# Mutating a nanobody against Pedobacter TonB

The nanobody covers a surface of the Pedobacter energy transducer TonB formed by several β-strands and the neighbouring loop and helix. Aromatic and aliphatic side chains lie there among amides and basic residues.

Target sequence: MKKIALILLVSILGYHLGQAQTTTKGDELYSFVALKNPPQFPGGLPKFYKFLSDNLKYPAAARAKNIKGNVFASFVIEKDGSLGDIKILRGLGSGTEEEAERVLKSSPKWKPGSLNGKPVRTQYNIPIKFFPN

Starting nanobody: EVQLVESGGGLVQPGGSLRLSCAASGRDVIFFDYGWFRQAPGKGRELVASIGAGSDFTYYPDSVEGRFTISRDNAKRMVYLQMNSLRAEDTAVYYCAAGVLIGGKFETVYWGQGTQVTVSS

Predicted structure:
């Protein structure tokens, strides 16, 4: 059973026990929607949506139940452009959570977001559309 | 599988202040974006504040901008709405929502049950 990070804070301002926080100066997490220089998928966001569309495999169990809708996912684009911390915030069942995670894990590296010319970690929350055909 | 419980509503005079709290429990609650909505009698729900998971983005409609402040404390799994300079038209049931921000638009995934705010004229 995987718990969401009990440890969101590291070092410079953190205490464990009386220092129980873990926070590092490099670990600050920015929202995609708030950055002037957000992360960029190779070829831009339209190419990212096409990547999702082209690689999504609608699960047989979901097709059998005619499941339609959005799987809501959260992930982090790291300073090196890799995707991490993938969470399925709300799935639809019948394999849709696993498929959403699989497709996101298959993403190429992004250009990371930046602030004041330096790369930052960015959280991106998105719907992944599951529709037959 | 996320539960949201609002508190802090009540009766307040015009010009007064209230602080609403939303306790979030369940899986992955700190990774959601959050919003506060309100619903006055006979009206639909309207967004009055939203905050990104990183706490670096907030949005307010013109009707409440400068008076309302949303904040979050991920360590306590709490979302807050500070409401100042309250007016009679702010009377409504206020709902906490966990969801996602898509291009500045808030899509709700989970709702709380609401807390009543009444501003007596």
């Amino acid at each position: 059973m995987k718990k969401i990070a009990l440890i969101l804070l590291v070092s410079i301002l953190g205490y464990h026990l009386g220092q129980a926080q873990t926070t590092t100066k490099g670990d600050e997490l920015y929202s995609f929607v708030a950055l002037k220089n957000p992360p960029q998928f190779p070829g831009g966001l339209p190419k990212f949506y096409k990547f999702l569309s082209d690689n999504l495999k609608y699960p047989a169990a979901a097709r059998a139940k005619n499941i339609k809708g959005n799987v809501f996912a959260s992930f982090v684009i790291e300073k090196d452009g890799s995707l991490g911390d993938i969470k399925i915030l709300r799935g639809l069942g019948s394999g849709t959570e696993e498929e959403a995670e699989r497709v996101l894990k298959s993403s190429p590296k992004w250009k990371p977001g930046s602030l004041n010319g330096k790369p930052v970690r960015t959280q991106y929350n998105i719907p992944i559309k599951f529709f037959p055909n | 599988e996320v539960q949201l419980v609002e508190s802090g509503g009540g009766l307040v005079q015009p010009g007064g202040s209230l602080r609403l709290s939303c306790a979030a429990s369940g899986r992955d609650v700190i990774f959601f974006d959050y919003g506060w909505f309100r619903q006055a009698p006979g009206k639909g729900r309207e967004l009055v504040a939203s905050i990104g998971a990183g706490s670096d983005f907030t949005y307010y409609p013109d009707s409440v901008e400068g008076r309302f402040t949303i904040s979050r404390d991920n360590a306590k799994r709490m979302v807050y709405l500070q409401m100042n300079s309250l007016r009679a038209e702010d009377t409504a049931v206020y709902y906490c929502a966990a969801g996602v921000l898509i291009g500045g638009k808030f899509e709700t995934v989970y709702w709380g049950q609401g807390t009543q705010v009444t501003v007596s004229s």

Residues are numbered sequentially along each chain, without an antibody numbering scheme. All structures and effects on binding are a prediction model's presumably reasonable estimates, and none is measured. Each round mutates the working design, the best-ranked nanobody so far.

## Round 1: L101F

L101F, in CDR3, ranks far lower than the starting design. The leucine only grazes the target's V33 and N125, and with phenylalanine no reliable complex is predicted. The larger ring may be hard to accommodate in this version of the loop. The starting sequence remains the working design.

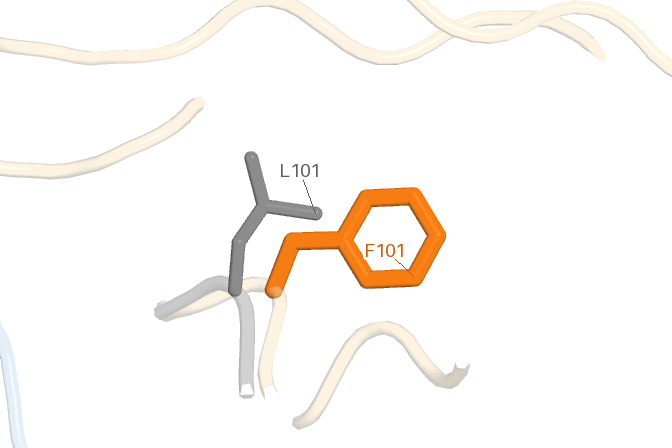
L101F, with no target residue near enough to draw; close-ups show old side chains in gray, new ones in orange and target residues in blue. Only one of the repeated predictions is pictured each time, with dashes for its possible hydrogen bonds; a bond that most other predictions lack is treated as absent in the text.

## Round 2: F32Y, F57Y and L101V

Together, F32Y, F57Y and L101V are predicted to diminish binding sharply and are discarded. In the working design, F32 of CDR1 rests against the target's L89, and F57 of CDR2 against its V33 and A34. Added hydroxyls may suit these nonpolar partners poorly, but the variant's placement is uncertain and the shortened residue 101 could also matter.

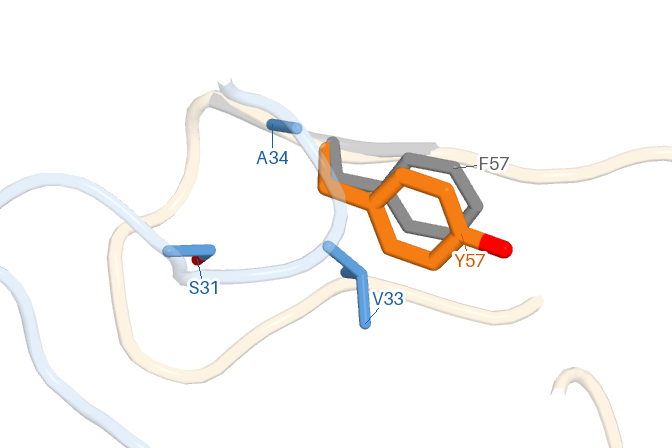
F57Y beside target residues S31, V33 and A34.

## Round 3: D33E

D33E, in CDR1, ranks much lower and is dropped. The aspartate hydrogen-bonds to the target's N125, whereas the glutamate variant finds no convincing binding position. Since the charge is unchanged, the likely problem is reach: an extra methylene can carry the carboxylate past its partner.

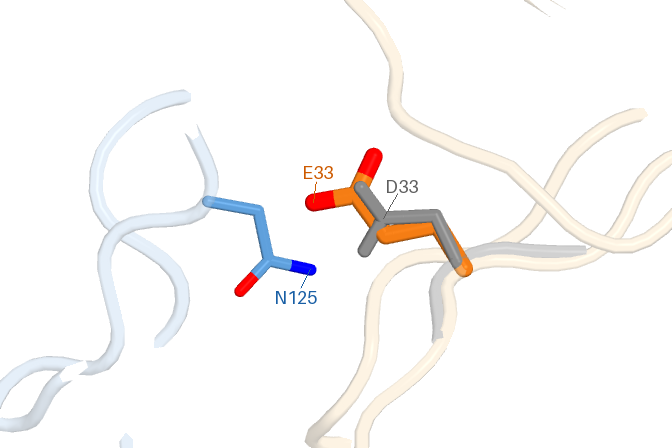
D33E and the target's N125.

## Round 4: I30P and D33E

Pairing I30P with D33E also gives a far lower rank, with no dependable complex. The nanobody's I30 has no persistent target contact, and proline there fails to rescue the change at the N125 hydrogen bond. Neither mutation is kept.

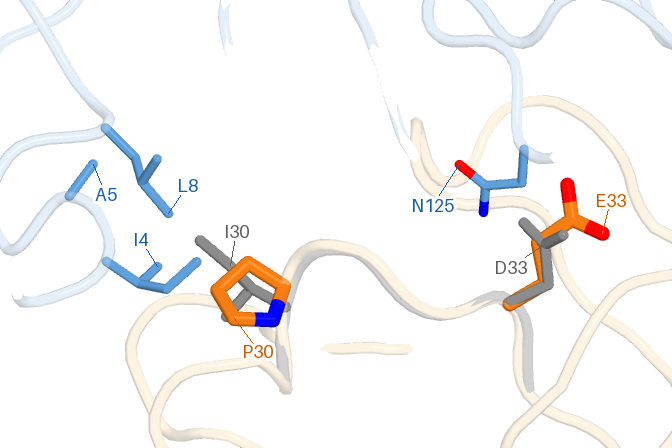
I30P and D33E with target residues I4, A5, L8 and N125.

## Round 5: F32L, A53V and G103E

F32L, A53V and G103E are predicted to diminish binding greatly and are set aside. Leucine replaces the ring that meets the target's L89. The other mutations enlarge small residues, A53 of CDR2 near the target's S31, Q123 and N125, and G103 of CDR3 near its V33. Lost packing or crowding could explain why the variant cannot be placed reliably.

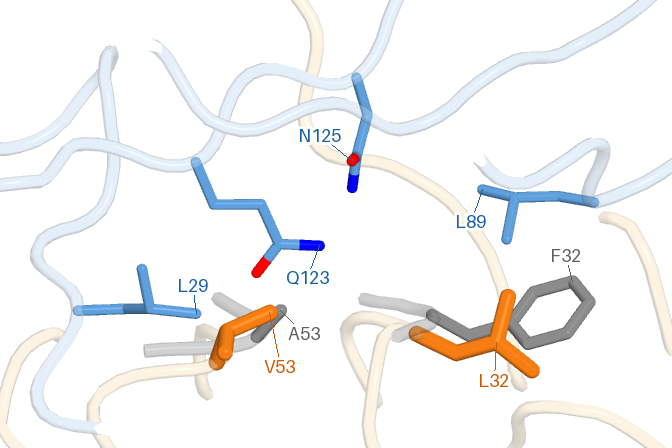
A53V and F32L with target residues L29, L89, Q123 and N125.

## Round 6: F32L and F57L

The F32L and F57L variant ranks well below the working design, which stands. Leucine preserves hydrophobicity but loses the flat faces presented to the target's L89, V33 and A34. The lack of a credible complex suggests that shape matters at one or both positions.

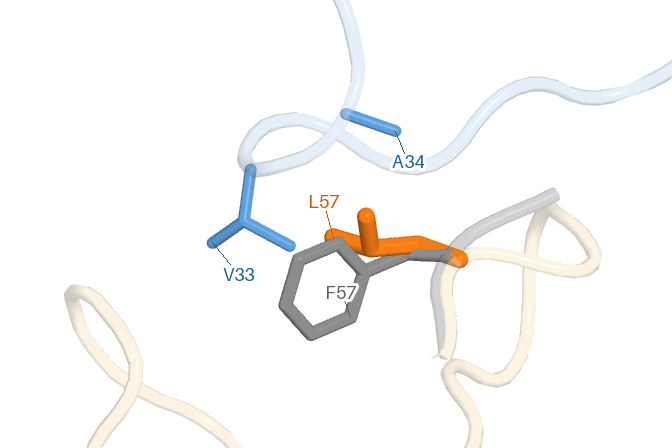
F57L next to the target's V33 and A34.

## Round 7: D56V, L101P and I102V

With D56V, L101P and I102V, the rank falls steeply, and all are discarded. Of the original residues, only I102 in CDR3 packs firmly, against the target's P127, while D56 in CDR2 has no lasting partner. Proline may distort CDR3, but the binding position is too uncertain to confirm this.

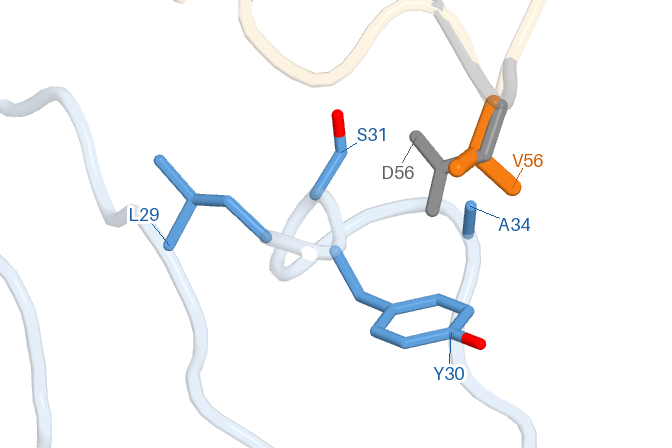
D56V near target residues L29, Y30, S31 and A34.

## Round 8: F32L, S55A and Y110D

Combining F32L, S55A and Y110D ranks far lower and leaves the working design unchanged. The mutations remove the aromatic rings lying against the target's L89 and R90, along with a CDR2 hydroxyl close to its S31. Aspartate could in principle pair with R90, but no trustworthy complex emerges.

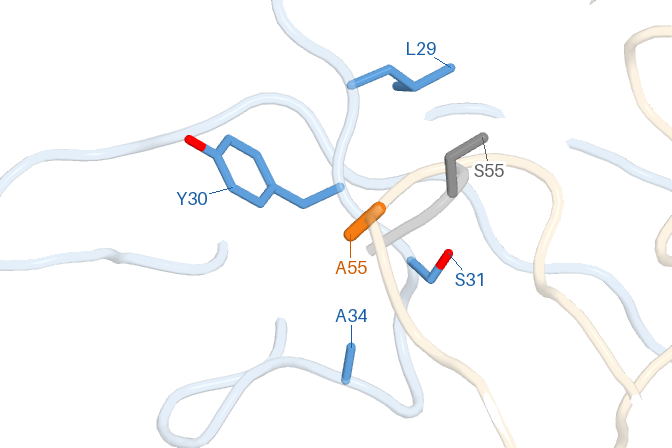
S55A near target residues L29, Y30, S31 and A34.

## Round 9: D56L

D56L leaves the rank essentially unchanged and is not adopted. Where aspartate has no steady partner, leucine lies against the target's Y30, and the nanobody shifts. A new hydrophobic contact need not bring a net gain.

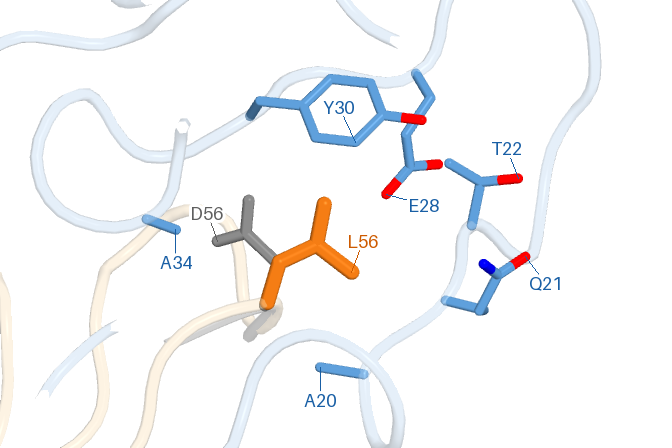
D56L among target residues including E28, Y30 and A34.

## Round 10: G52N

G52N, in CDR2, is predicted to diminish binding and is rejected. Glycine only brushes the target's S31, whereas asparagine hydrogen-bonds to it as the nanobody shifts. Making room for the side chain may cost more than the bond returns.

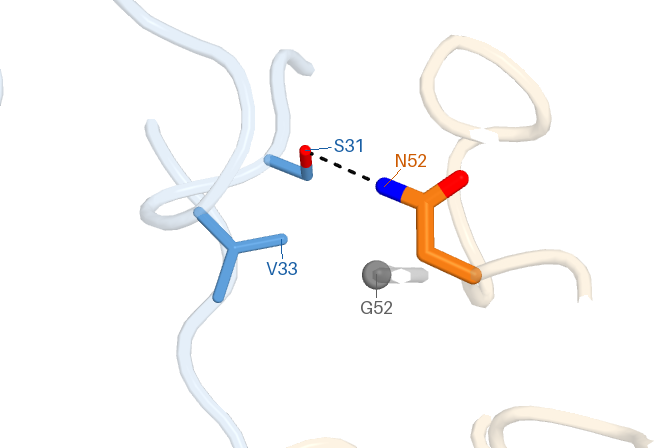
G52N with the target's S31 and V33.

## Round 11: F32W, D33R and G103H

F32W, D33R and G103H rank much lower as a set and are not retained. They add bulk facing the target's L89 and V33 and replace the short acidic partner of its N125 with a long cation. Any of these could account for the absence of a reliable complex.

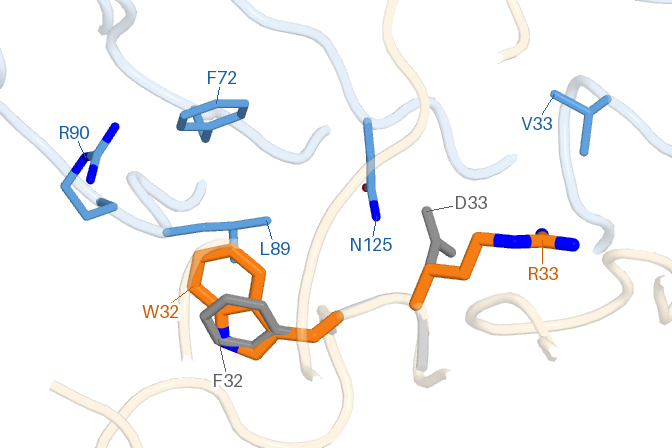
F32W and D33R with target residues V33, F72, L89, R90 and N125.

## Round 12: D28L

D28L, in CDR1, is predicted to boost binding and enters the working design. Aspartate packs against the target's K87; leucine keeps that contact and also reaches L89 as the nanobody shifts. The lysine's hydrocarbon stem and the nearby leucine apparently offer a nonpolar patch worth more than a complementary charge.

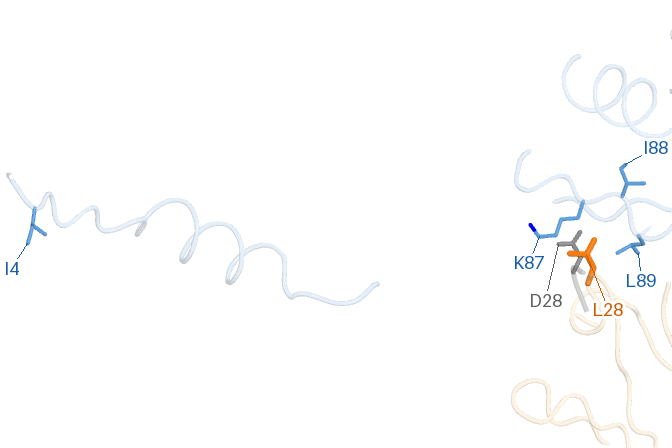
D28L with target residues I4, K87, I88 and L89.

## Round 13: L28F and F57D

L28F with F57D ranks far below the new working design, which is retained. A rigid ring replaces the leucine against the target's K87 and L89, and a charge replaces the ring against its V33 and A34. Either mismatch could explain why no dependable complex is found.

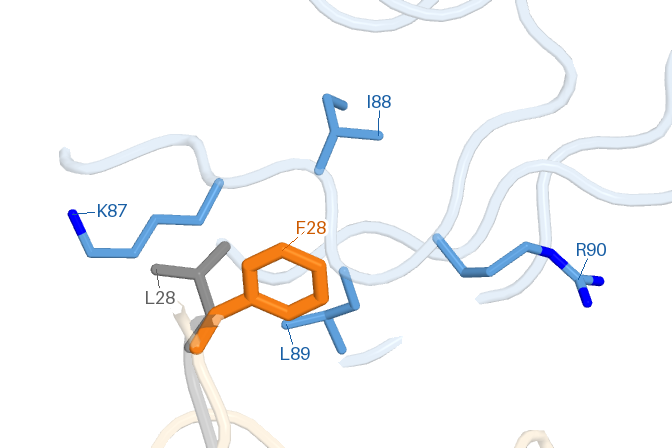
L28F with target residues K87, I88, L89 and R90.

## Round 14: F31Y, T58L and V109L

F31Y, T58L and V109L rank higher together, and all are carried forward. In CDR1, tyrosine preserves the phenylalanine's packing on the target's K87 and its backbone hydrogen bonds to Q123 and N125. Residue 58 in CDR2 has no steady contact before or after. In CDR3, L109 keeps the valine's contacts with the target's F72 and R90 and adds a backbone hydrogen bond to R90. That bond may help, but the nanobody also shifts, and no mutation can be credited individually.

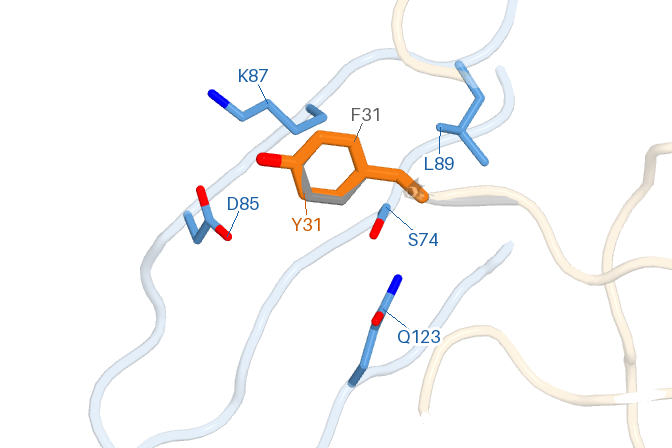
F31Y with target residues S74, D85, K87, L89 and Q123.

## Round 15: L101F and I102V

L101F and I102V are predicted to boost binding, and both join the working design. L101 by now packs on the target's V33, yet phenylalanine only skims V33 and N125, while valine retains the isoleucine's contact with P127.

The larger changes lie elsewhere. As the nanobody shifts, its D33, A53 and L58 gain packing against the target's N125, Q123 and V33, respectively. Its L28 leaves L89, and its F57 leaves V33 and A34. The gain may therefore come from reseating the interface. Both mutations appeared in much lower-ranked variants in rounds 1 and 7, so their effects probably depend on the surrounding sequence.

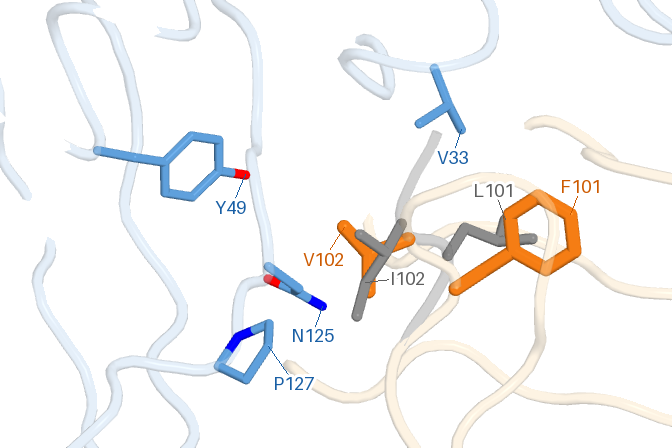
L101F and I102V with target residues V33, Y49, N125 and P127.

## What the target wants from a binder

The best design carries D28L, F31Y, T58L, L101F, I102V and V109L. It ranks far higher than the start, and its interface is predicted with confidence.

Final nanobody: EVQLVESGGGLVQPGGSLRLSCAASGRLVIYFDYGWFRQAPGKGRELVASIGAGSDFLYYPDSVEGRFTISRDNAKRMVYLQMNSLRAEDTAVYYCAAGVFVGGKFETLYWGQGTQVTVSS

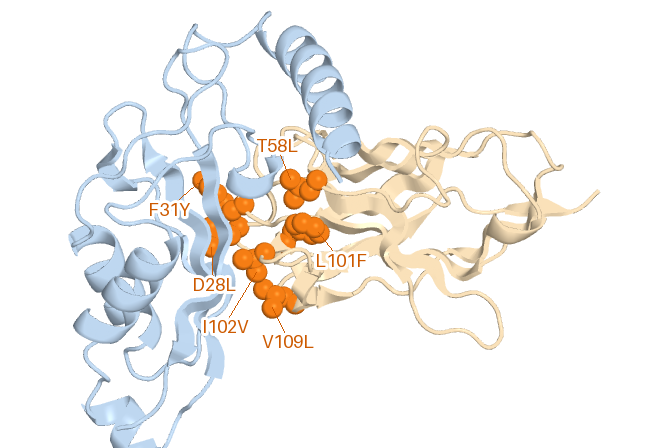
The final complex, with the target in pale blue, the nanobody in pale orange and mutated side chains as orange spheres.

The predictions favor nonpolar packing around precisely placed hydrogen bonds. In CDR1, leucine at 28 and an aromatic residue at 31 cover the target's K87, and phenylalanine at 32 covers L89. The short aspartate at 33 and the backbone of 31 bond to the target's N125, while the nanobody's R27 bonds to the backbone of I88.

In CDR2, glycine is preferred to asparagine at 52. The nanobody's A53, F57 and L58 meet the target's Q123, L8 and V33, respectively, and its D56 bonds to the backbone of S31. In CDR3, aliphatic residues at 100, 102 and 109 cover the target's F72, I126, P127 and R90, with E107 also lying against F72.

The predictions argue against lengthening the binder's D33 or adding a side chain at 52 merely to gain a hydrogen bond. They also favor keeping the phenylalanines at 32 and 57, although every replacement there comes with other mutations, which makes that evidence less direct.